The target was an XRE family transcriptional regulator from Adonisia turfae CCMR0082, possibly a single domain of it: MIIFRIAEIMTRYKVTVADLANELEIQPNTVSQWRVGKSKPSIDKLNRIMNAIEDIGDSQQLELFPLNINDILSWKTEKQQKAS

The starting binder was an antibody Fv: VH: EVQLQESGAELVRPGTSVKMSCKAAGYDFDSYDYGWVKQRPGHGLEWIGDIDLDFDLINYNEKFKGKATLTADTSSSTAYMQLSSLTSEDSALYYCARYRWTGNQLKSYWGQGTLVTVSA VL: DIVMTQSPASLSASVGETVTITCRASENVEIFLTWYQQKQGKSPQLLVYNGNKLAEGVPSRFSGSGSGTQFSLKINSLQPEDFGSYYCQHFYTAPATFGTGTKLEIK

Folding the sequences together gives this model.
Amino acid sequence: MIIFRIAEIMTRYKVTVADLANELEIQPNTVSQWRVGKSKPSIDKLNRIMNAIEDIGDSQQLELFPLNINDILSWKTEKQQKAS
Amino acid sequence: EVQLQESGAELVRPGTSVKMSCKAAGYDFDSYDYGWVKQRPGHGLEWIGDIDLDFDLINYNEKFKGKATLTADTSSSTAYMQLSSLTSEDSALYYCARYRWTGNQLKSYWGQGTLVTVSA
Amino acid sequence: DIVMTQSPASLSASVGETVTITCRASENVEIFLTWYQQKQGKSPQLLVYNGNKLAEGVPSRFSGSGSGTQFSLKINSLQPEDFGSYYCQHFYTAPATFGTGTKLEIK
């Protein structure tokens, strides 16, 4: 299962629902649905989301922890789920 | 004047389906969100869901999952809502609305509504 | 689901009066609240978004305020064209629920 970890990323870079929705020009409820894990964007939209976070995220955090695709997506297999 | 034109009134039997349309004028159809709202006397306004064509996302009110199906056809600039397994509770006025979120602004445009009457 | 409760449910006022309608959210919706006006037999029209921003073409006698769980719509110097129903709606999460509505009648 692929997990979209936008909530952790938004917290790390101090990006609110309002900030991200405004930057992406989408409804705030869409961003909220991503954050709680009830929906996820298509793979071809991830570039826009990552660029948005890089543009509006806290500059000190971005300098210390450069944004990486490996931070926003994680893969949890059936084997990993049974072990947890 | 840029307007949403919804399809005409529907008189339908219980257990059938109906598909209503919401045609947008202009050539930026896929840069908007299209939402659907149910209105019945005594029940106010109920959000059914919306479709975001730019992000390829559909958000449903859980109450309407399985009842409503939202689609869009970019070549005809038309958003659609299909209601299935109709009952008398589905008799209502259904609005299509389009939204554009730009630079801390919201623009919102509503159609005239499609009246659906479910009658034996 | 976030429940949106409007108060009062109905209101009678005279032309020239100032009225305030409130909308309470059961959970924090931050600033993501809109106000609509619906005149009899017409579709809703956007008045206010993001709590306090006037939509294009809306007269300045309308103003919105509030954030979090408490929001207000104020109409200064009521005009005959202001009667109708008023609804709030949040856009914070799904479902994007509407308020219970306020019917404004002009005396």

The site ran from V17 to I49, across helices and their connecting loops. It combined a hydrophobic patch (L24, I26, W34 and I49) bordered by K45 and R48, a largely polar stretch from Q27 to Q33, and a small nonpolar surface at V17, A18 and P28. Numbering is sequential along each chain; binder residues are labelled heavy or light, and all others belong to the target. Every structure and binding effect here was inferred by computation, not observed. Each round modified the incumbent, the best design up to that point.

Round 1 tested heavy D33S, replacing an aspartate that lay against Q27 and hydrogen-bonded to it. Once the substitution was made, the predicted interaction was essentially preserved, and the incumbent stayed. Serine only grazed Q27, but heavy Y99 now rested against it, perhaps compensating.

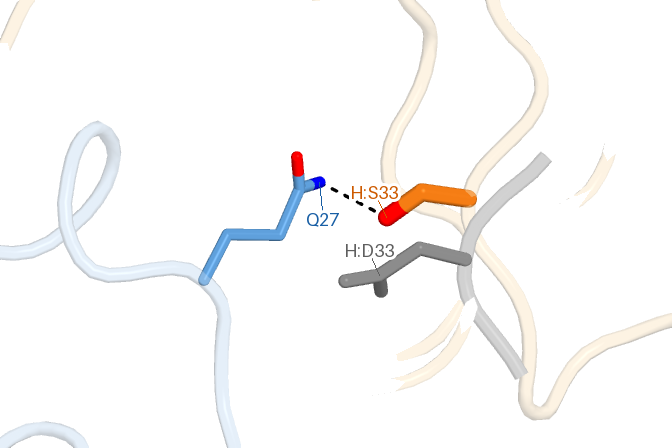
Heavy D33S beside Q27, with the old side chain gray, the new one orange and target residues blue. Only one of the repeated predictions is pictured each time, with dashes for its possible hydrogen bonds; some don't hold up in repeat predictions, and the text doesn't count them.

In round 2, heavy D56E lengthened an acid lying near the like-charged D44. Following this change, the binder was predicted to bind about as strongly as before, and it was not kept. Glutamate remained near D44, presumably leaving any repulsion unrelieved.

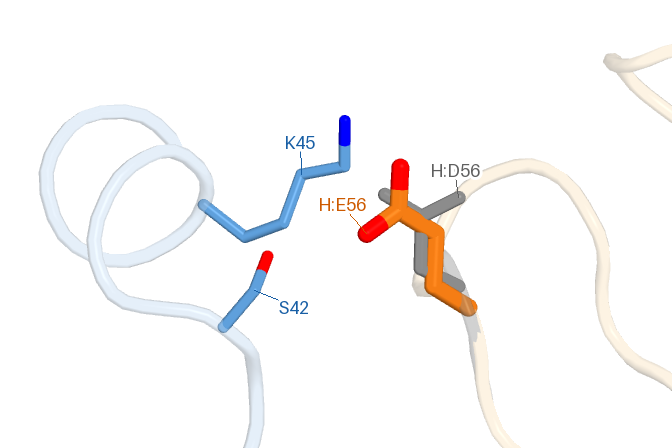
Heavy D56E with S42 and K45.

Round 3 introduced heavy D54S, where aspartate formed a salt bridge with R48 and a backbone hydrogen bond to K45. The binder bearing it was expected to hold about as well as the incumbent, which remained. The backbone bond survived and the salt bridge did not, suggesting that the charge pair contributed little.

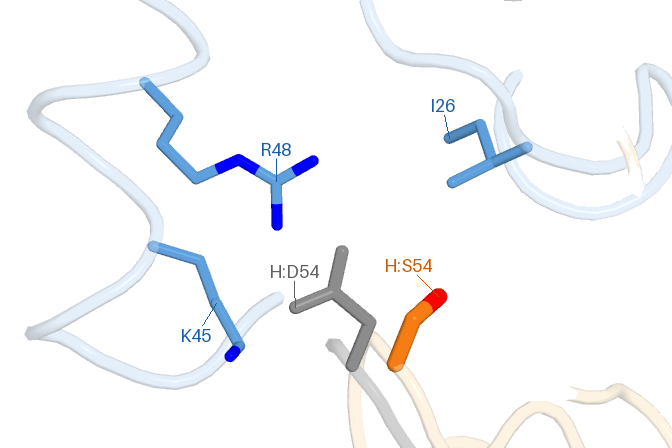
Heavy D54S with I26, K45 and R48.

Round 4 combined heavy L57Q, heavy W101Y, light Y92W and light T93I. The leucine had touched W34 and the tryptophan I26, Q27 and P28; the tyrosine had hydrogen-bonded to R35 and, through its backbone, S32, and the threonine to Q33. Once these were made, the modelled interaction was strengthened, and this design became the incumbent.

Heavy Q57 hydrogen-bonded to W34, S39 and the K40 backbone, while heavy Y101 kept Q27 and P28. Light W92 gave up R35 but reached V17, light I93 lay against S32 and V36, and heavy R100 gained a salt bridge with E25. Both added hydrogen bonds and nonpolar burial may have helped, but no substitution could be credited alone.

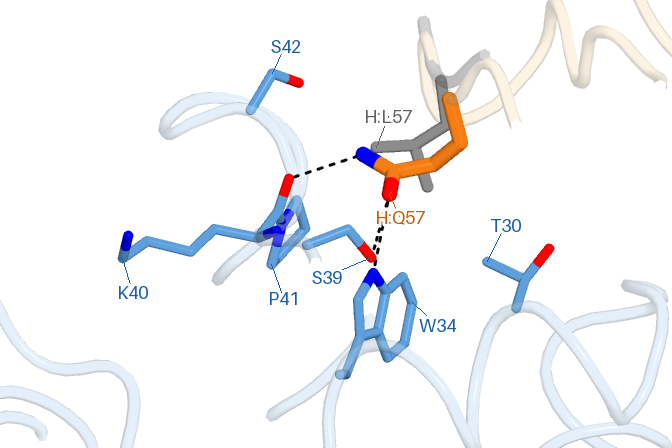
Heavy L57Q with T30, W34, S39, K40, P41 and S42.

Round 5 brought heavy N59Q, heavy Y99N, light F32W and light W92R. In that order, the old residues had hydrogen-bonded to T30, grazed Q27, covered V17, A18 and P28, and touched V17 and S32. Following these changes, predicted binding was weaker, and they were discarded. The heavy-chain positions kept their contacts, but neither light W32 nor light R92 covered V17, a plausible source of the loss.

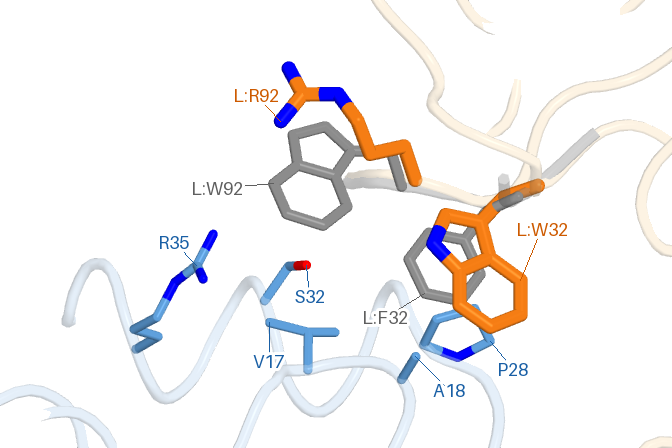
Light F32W and light W92R with V17, A18, P28, S32 and R35.

Round 6 made heavy F55W, enlarging the ring that sat among L24, I26, W34, K45, R48 and I49. The binder bearing it was predicted to hold better than the incumbent and replaced it. Tryptophan had the same neighbours, so the contacts alone did not explain the gain; its broader ring probably filled the patch more completely.

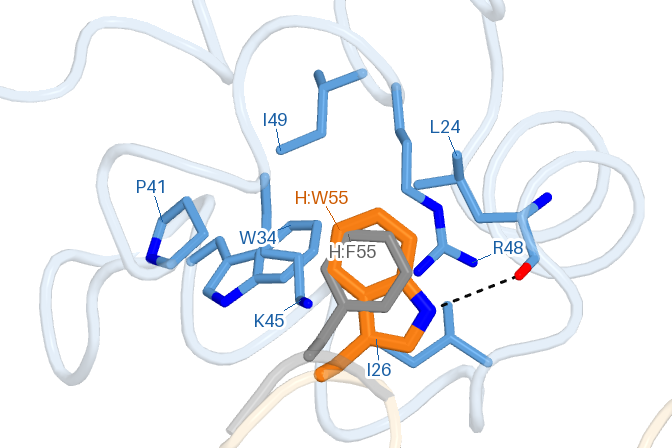
Heavy F55W with L24, I26, W34, P41, K45, R48 and I49.

Round 7 tried light A96L, at an alanine with no stable target contact. Once it was made, the computed interaction was strengthened, and the substitution was carried forward. Leucine reached N29, likely filling empty space. Heavy Y99 also settled against Q27, light W92 against S32 and light I93 against Q33, although heavy Q57 and heavy N59 lost hydrogen bonds to W34 and T30, respectively.

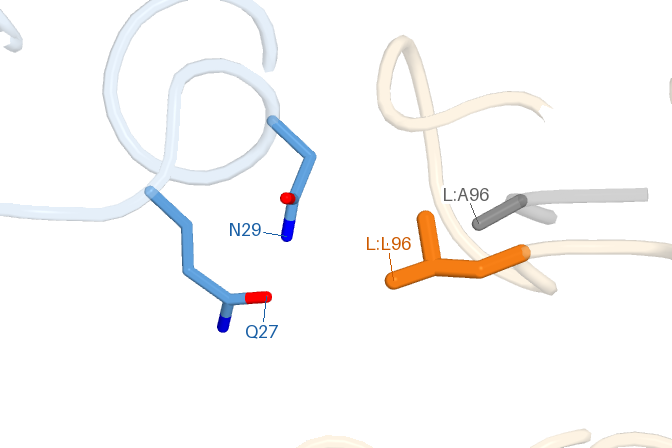
Light A96L with Q27 and N29.

In round 8, light W92F shrank the ring lying against V17 and S32. Following this substitution, the binder was expected to bind more weakly, and the incumbent stood. Phenylalanine kept S32 but lost V17, and heavy Y99 left Q27; a new salt bridge from light E30 to R35 did not make up the difference. As in round 5, reaching V17 appeared to matter.

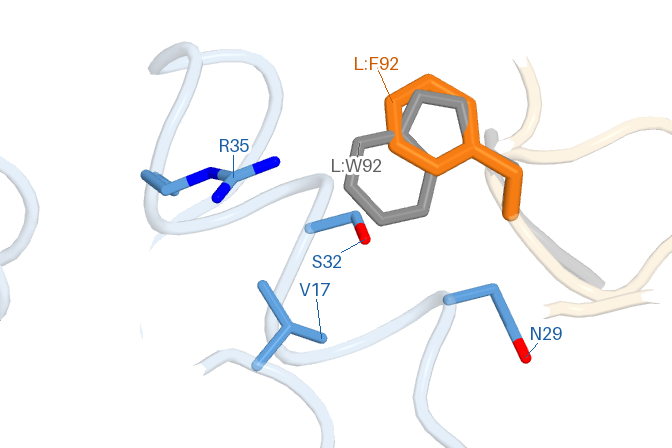
Light W92F with V17, N29, S32 and R35.

Round 9 tested light F91Y, at a residue joined to N29 by a hydrogen bond between backbones. The binder bearing it was modelled to hold about as well as the incumbent and was not adopted. Tyrosine kept that bond and touched P28, while the third heavy-chain loop traded some contact with Q27 for A21, N22 and E25, apparently an even exchange.

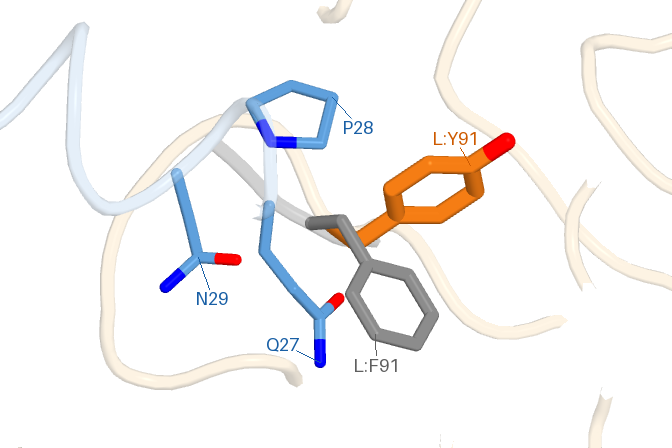
Light F91Y with Q27, P28 and N29.

Round 10 restored starting residues through heavy W55F, light W92Y, light I93T and light L96A. The outgoing side chains had covered, respectively, the hydrophobic patch; V17 and S32; Q33, V36 and K38; and N29. Once they were replaced, the predicted interaction was severely undermined, and the design was dropped. Heavy F55 still occupied the patch, but the light-chain positions lost most of their packing. New hydrogen bonds, including light T93 to Q33, seemed a poor substitute for buried surface.

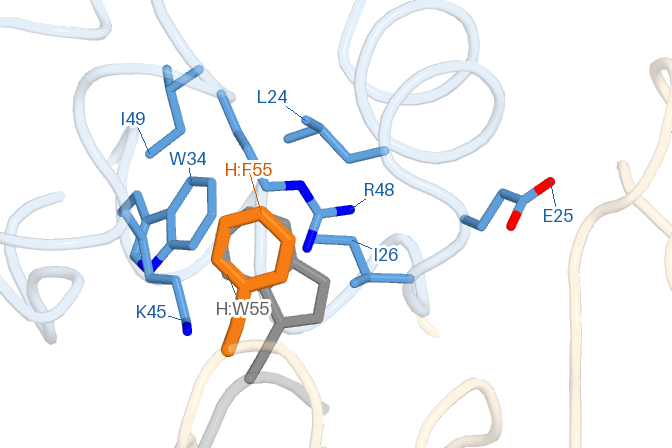
Heavy W55F with L24, E25, I26, W34, K45, R48 and I49.

Round 11 made light I93M, where isoleucine met Q33, V36 and K38. Following the change, predicted binding was about as strong as before, so isoleucine stayed. Methionine kept those neighbours and added S32, suggesting that either hydrophobic shape fitted. Heavy Y99 lost Q27 here without evident net cost, making V17 the likelier explanation for round 8.

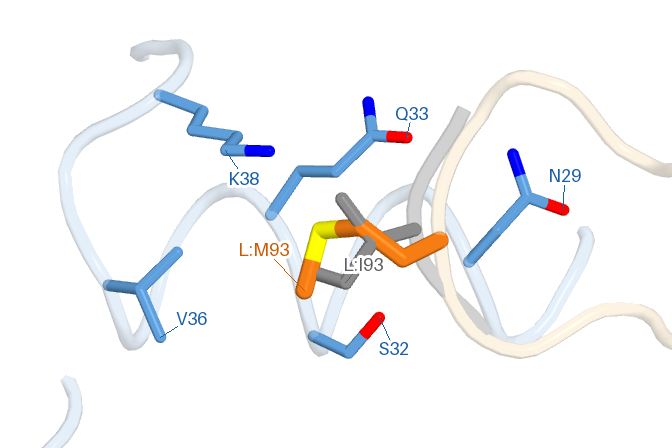
Light I93M with N29, S32, Q33, V36 and K38.

Round 12 revisited heavy D56E, with the aspartate still near D44 but now also paired with K45. The binder bearing it was expected to hold about as well as the incumbent, which remained. Glutamate stayed near D44 and lost the salt bridge, so this charge pair too seemed dispensable.

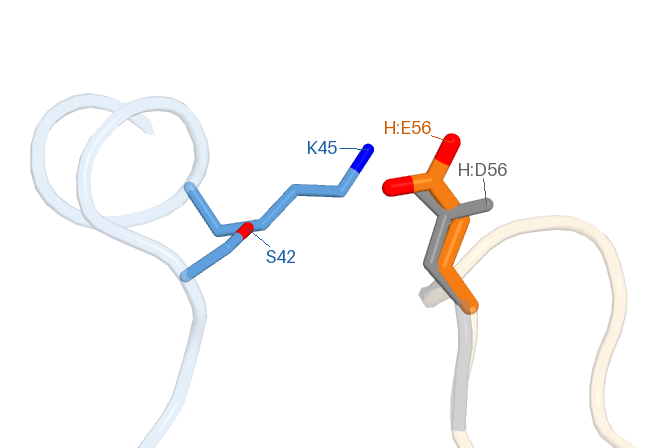
Heavy D56E with S42 and K45.

Round 13 combined heavy D54W, heavy W55L, heavy G103E and light F32M. The aspartate had bonded to K45 and R48, the tryptophan had filled the patch, the glycine had skimmed A18, A21, N22 and I26, and the phenylalanine had covered V17, A18 and P28. Once these were made, the modelled interaction was greatly weakened, and the set was rejected.

Heavy L55 lost L24, I26, R48 and I49, which heavy W54 only partly recovered. Heavy E103 found no lasting partner, while light M32 kept the old contacts. The underfilled patch was a likely cause, though it was not isolated.

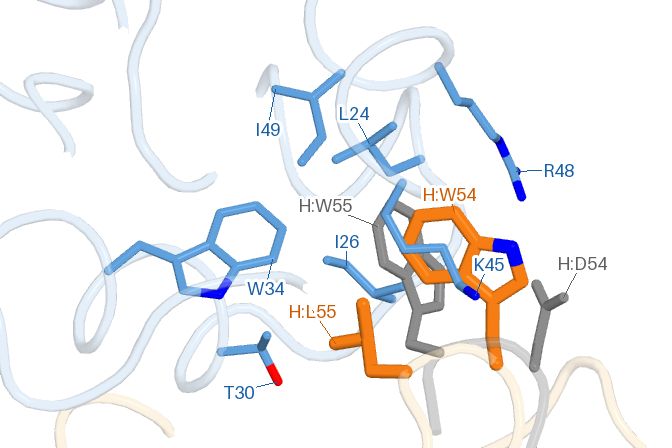
Heavy W55L and heavy D54W with L24, I26, T30, W34, K45, R48 and I49.

Round 14 introduced heavy D33Y, heavy R100G, heavy Y101K and light L96G. The aspartate and tyrosine had both bonded to Q27, the tyrosine also covering P28; the arginine had paired with E25, and the leucine had met N29. Following these substitutions, the binder was predicted to bind far more weakly and was set aside.

Heavy Y33 engaged I26 and Q27, but neither glycine made steady contact, heavy K101 moved to E25, and heavy D50 and heavy Y99 lost their bonds to Q27. The grip on the stretch from Q27 to N29 had probably loosened.

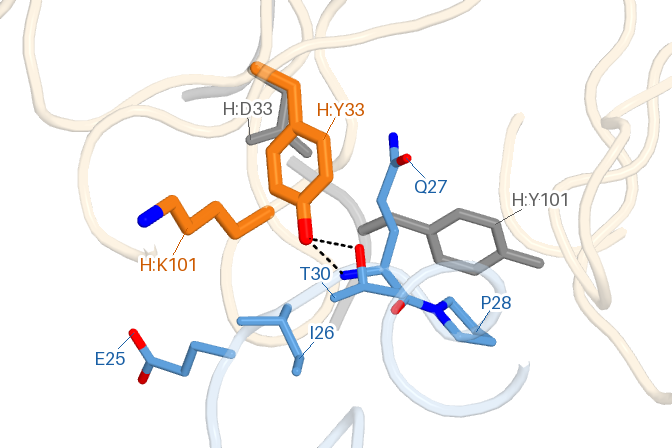
Heavy D33Y and heavy Y101K with E25, I26, Q27, P28 and T30.

Round 15 joined heavy D33S, heavy N104S, light F32M and light L96H, at residues that touched Q27, N22, the V17 surface and N29, respectively. The binder bearing them was expected to hold far worse than the incumbent and was discarded. Heavy S33 barely reached Q27, as in round 1, but the others kept their partners, so local contacts explained little. Heavy D50 lost Q27, heavy D54 lost R48 and heavy W55 lost L24, hinting at a wider shift in fit.

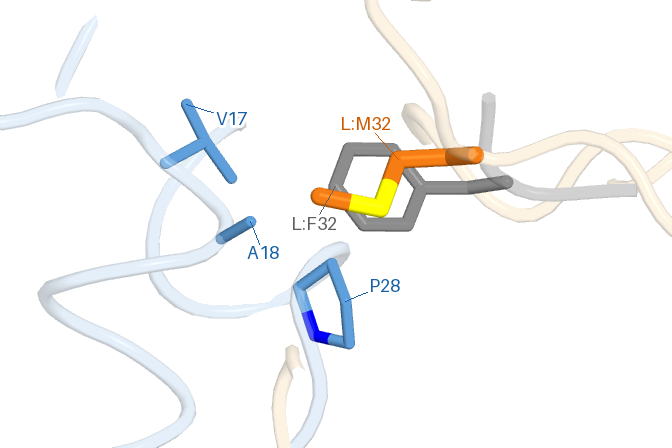
Light F32M with V17, A18 and P28.

Round 16 made heavy W55F, heavy Q57L, heavy Y101W and light I93S. The old residues had contacted, in order, the patch; T30; Q27 and P28; and Q33, V36 and K38. Once these were made, the computed interaction was undermined, and the incumbent stood. Heavy L57 and light S93 only brushed the target, and heavy W101 spread onto E25 and I26 but lost the backbone bond to Q27. Given round 6, the smaller ring of heavy F55 probably contributed.

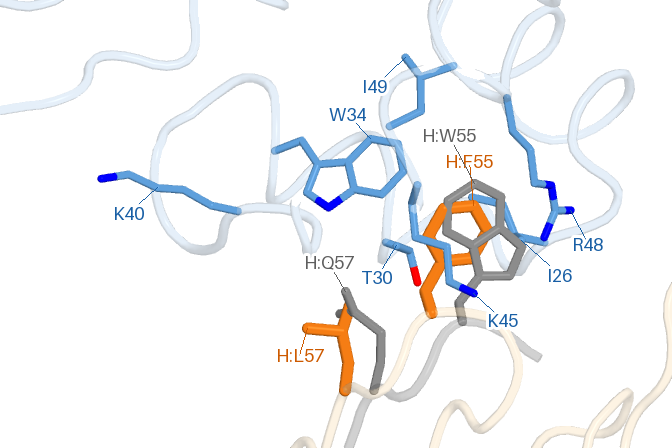
Heavy W55F and heavy Q57L with I26, T30, W34, K40, K45, R48 and I49.

Round 17 tested heavy N59Q, heavy Y99F, heavy T102Y and light F91R. The asparagine had grazed N29 and Q33, the tyrosine had bonded to Q27, the threonine had met E25, and the phenylalanine had shared a backbone bond with N29. Following these changes, predicted binding was about as strong as before, and none was kept. Heavy F99 left Q27 and heavy Y102 barely touched E25, but new hydrogen bonds from heavy Q59 to N29 and T30, and from light R91 to Q27, may have balanced the losses.

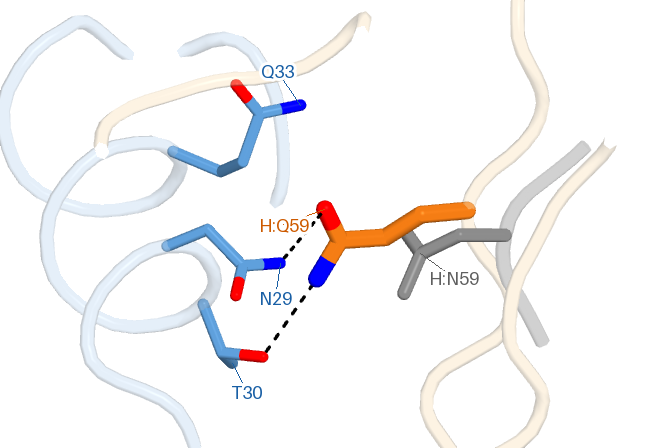
Heavy N59Q with N29, T30 and Q33.

The best design was that of round 7, carrying heavy F55W, heavy L57Q, heavy W101Y, light Y92W, light T93I and light A96L. It was predicted to bind far better than the start, with moderate confidence in the modelled interface.

Its sequence was: VH: EVQLQESGAELVRPGTSVKMSCKAAGYDFDSYDYGWVKQRPGHGLEWIGDIDLDWDQINYNEKFKGKATLTADTSSSTAYMQLSSLTSEDSALYYCARYRYTGNQLKSYWGQGTLVTVSA VL: DIVMTQSPASLSASVGETVTITCRASENVEIFLTWYQQKQGKSPQLLVYNGNKLAEGVPSRFSGSGSGTQFSLKINSLQPEDFGSYYCQHFWIAPLTFGTGTKLEIK

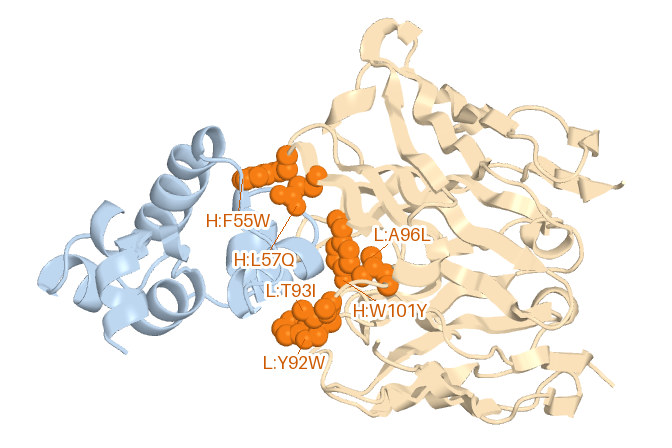
The whole final complex, with the target pale blue, the binder pale orange and side chains that differ from the start as orange spheres.

Against this target, the predictions favored well-filled surfaces. The clearest preferences, each tested alone, were tryptophan at heavy 55 in the patch around I26 and W34, tryptophan at light 92 reaching V17, and leucine at light 96 against N29. Isoleucine or methionine suited light 93 beside V36. With less certainty, they favored glutamine at heavy 57, tyrosine at heavy 101 over Q27 and P28, and phenylalanine at light 32 over V17 and A18.

Q27 appeared to want hydrogen-bonding partners, though their identity could vary, and the salt bridges to K45 and R48 each seemed expendable. The predictions argued against shrinking the large packing residues, uncovering V17, or giving up nonpolar contact in exchange for extra hydrogen bonds and charge pairs.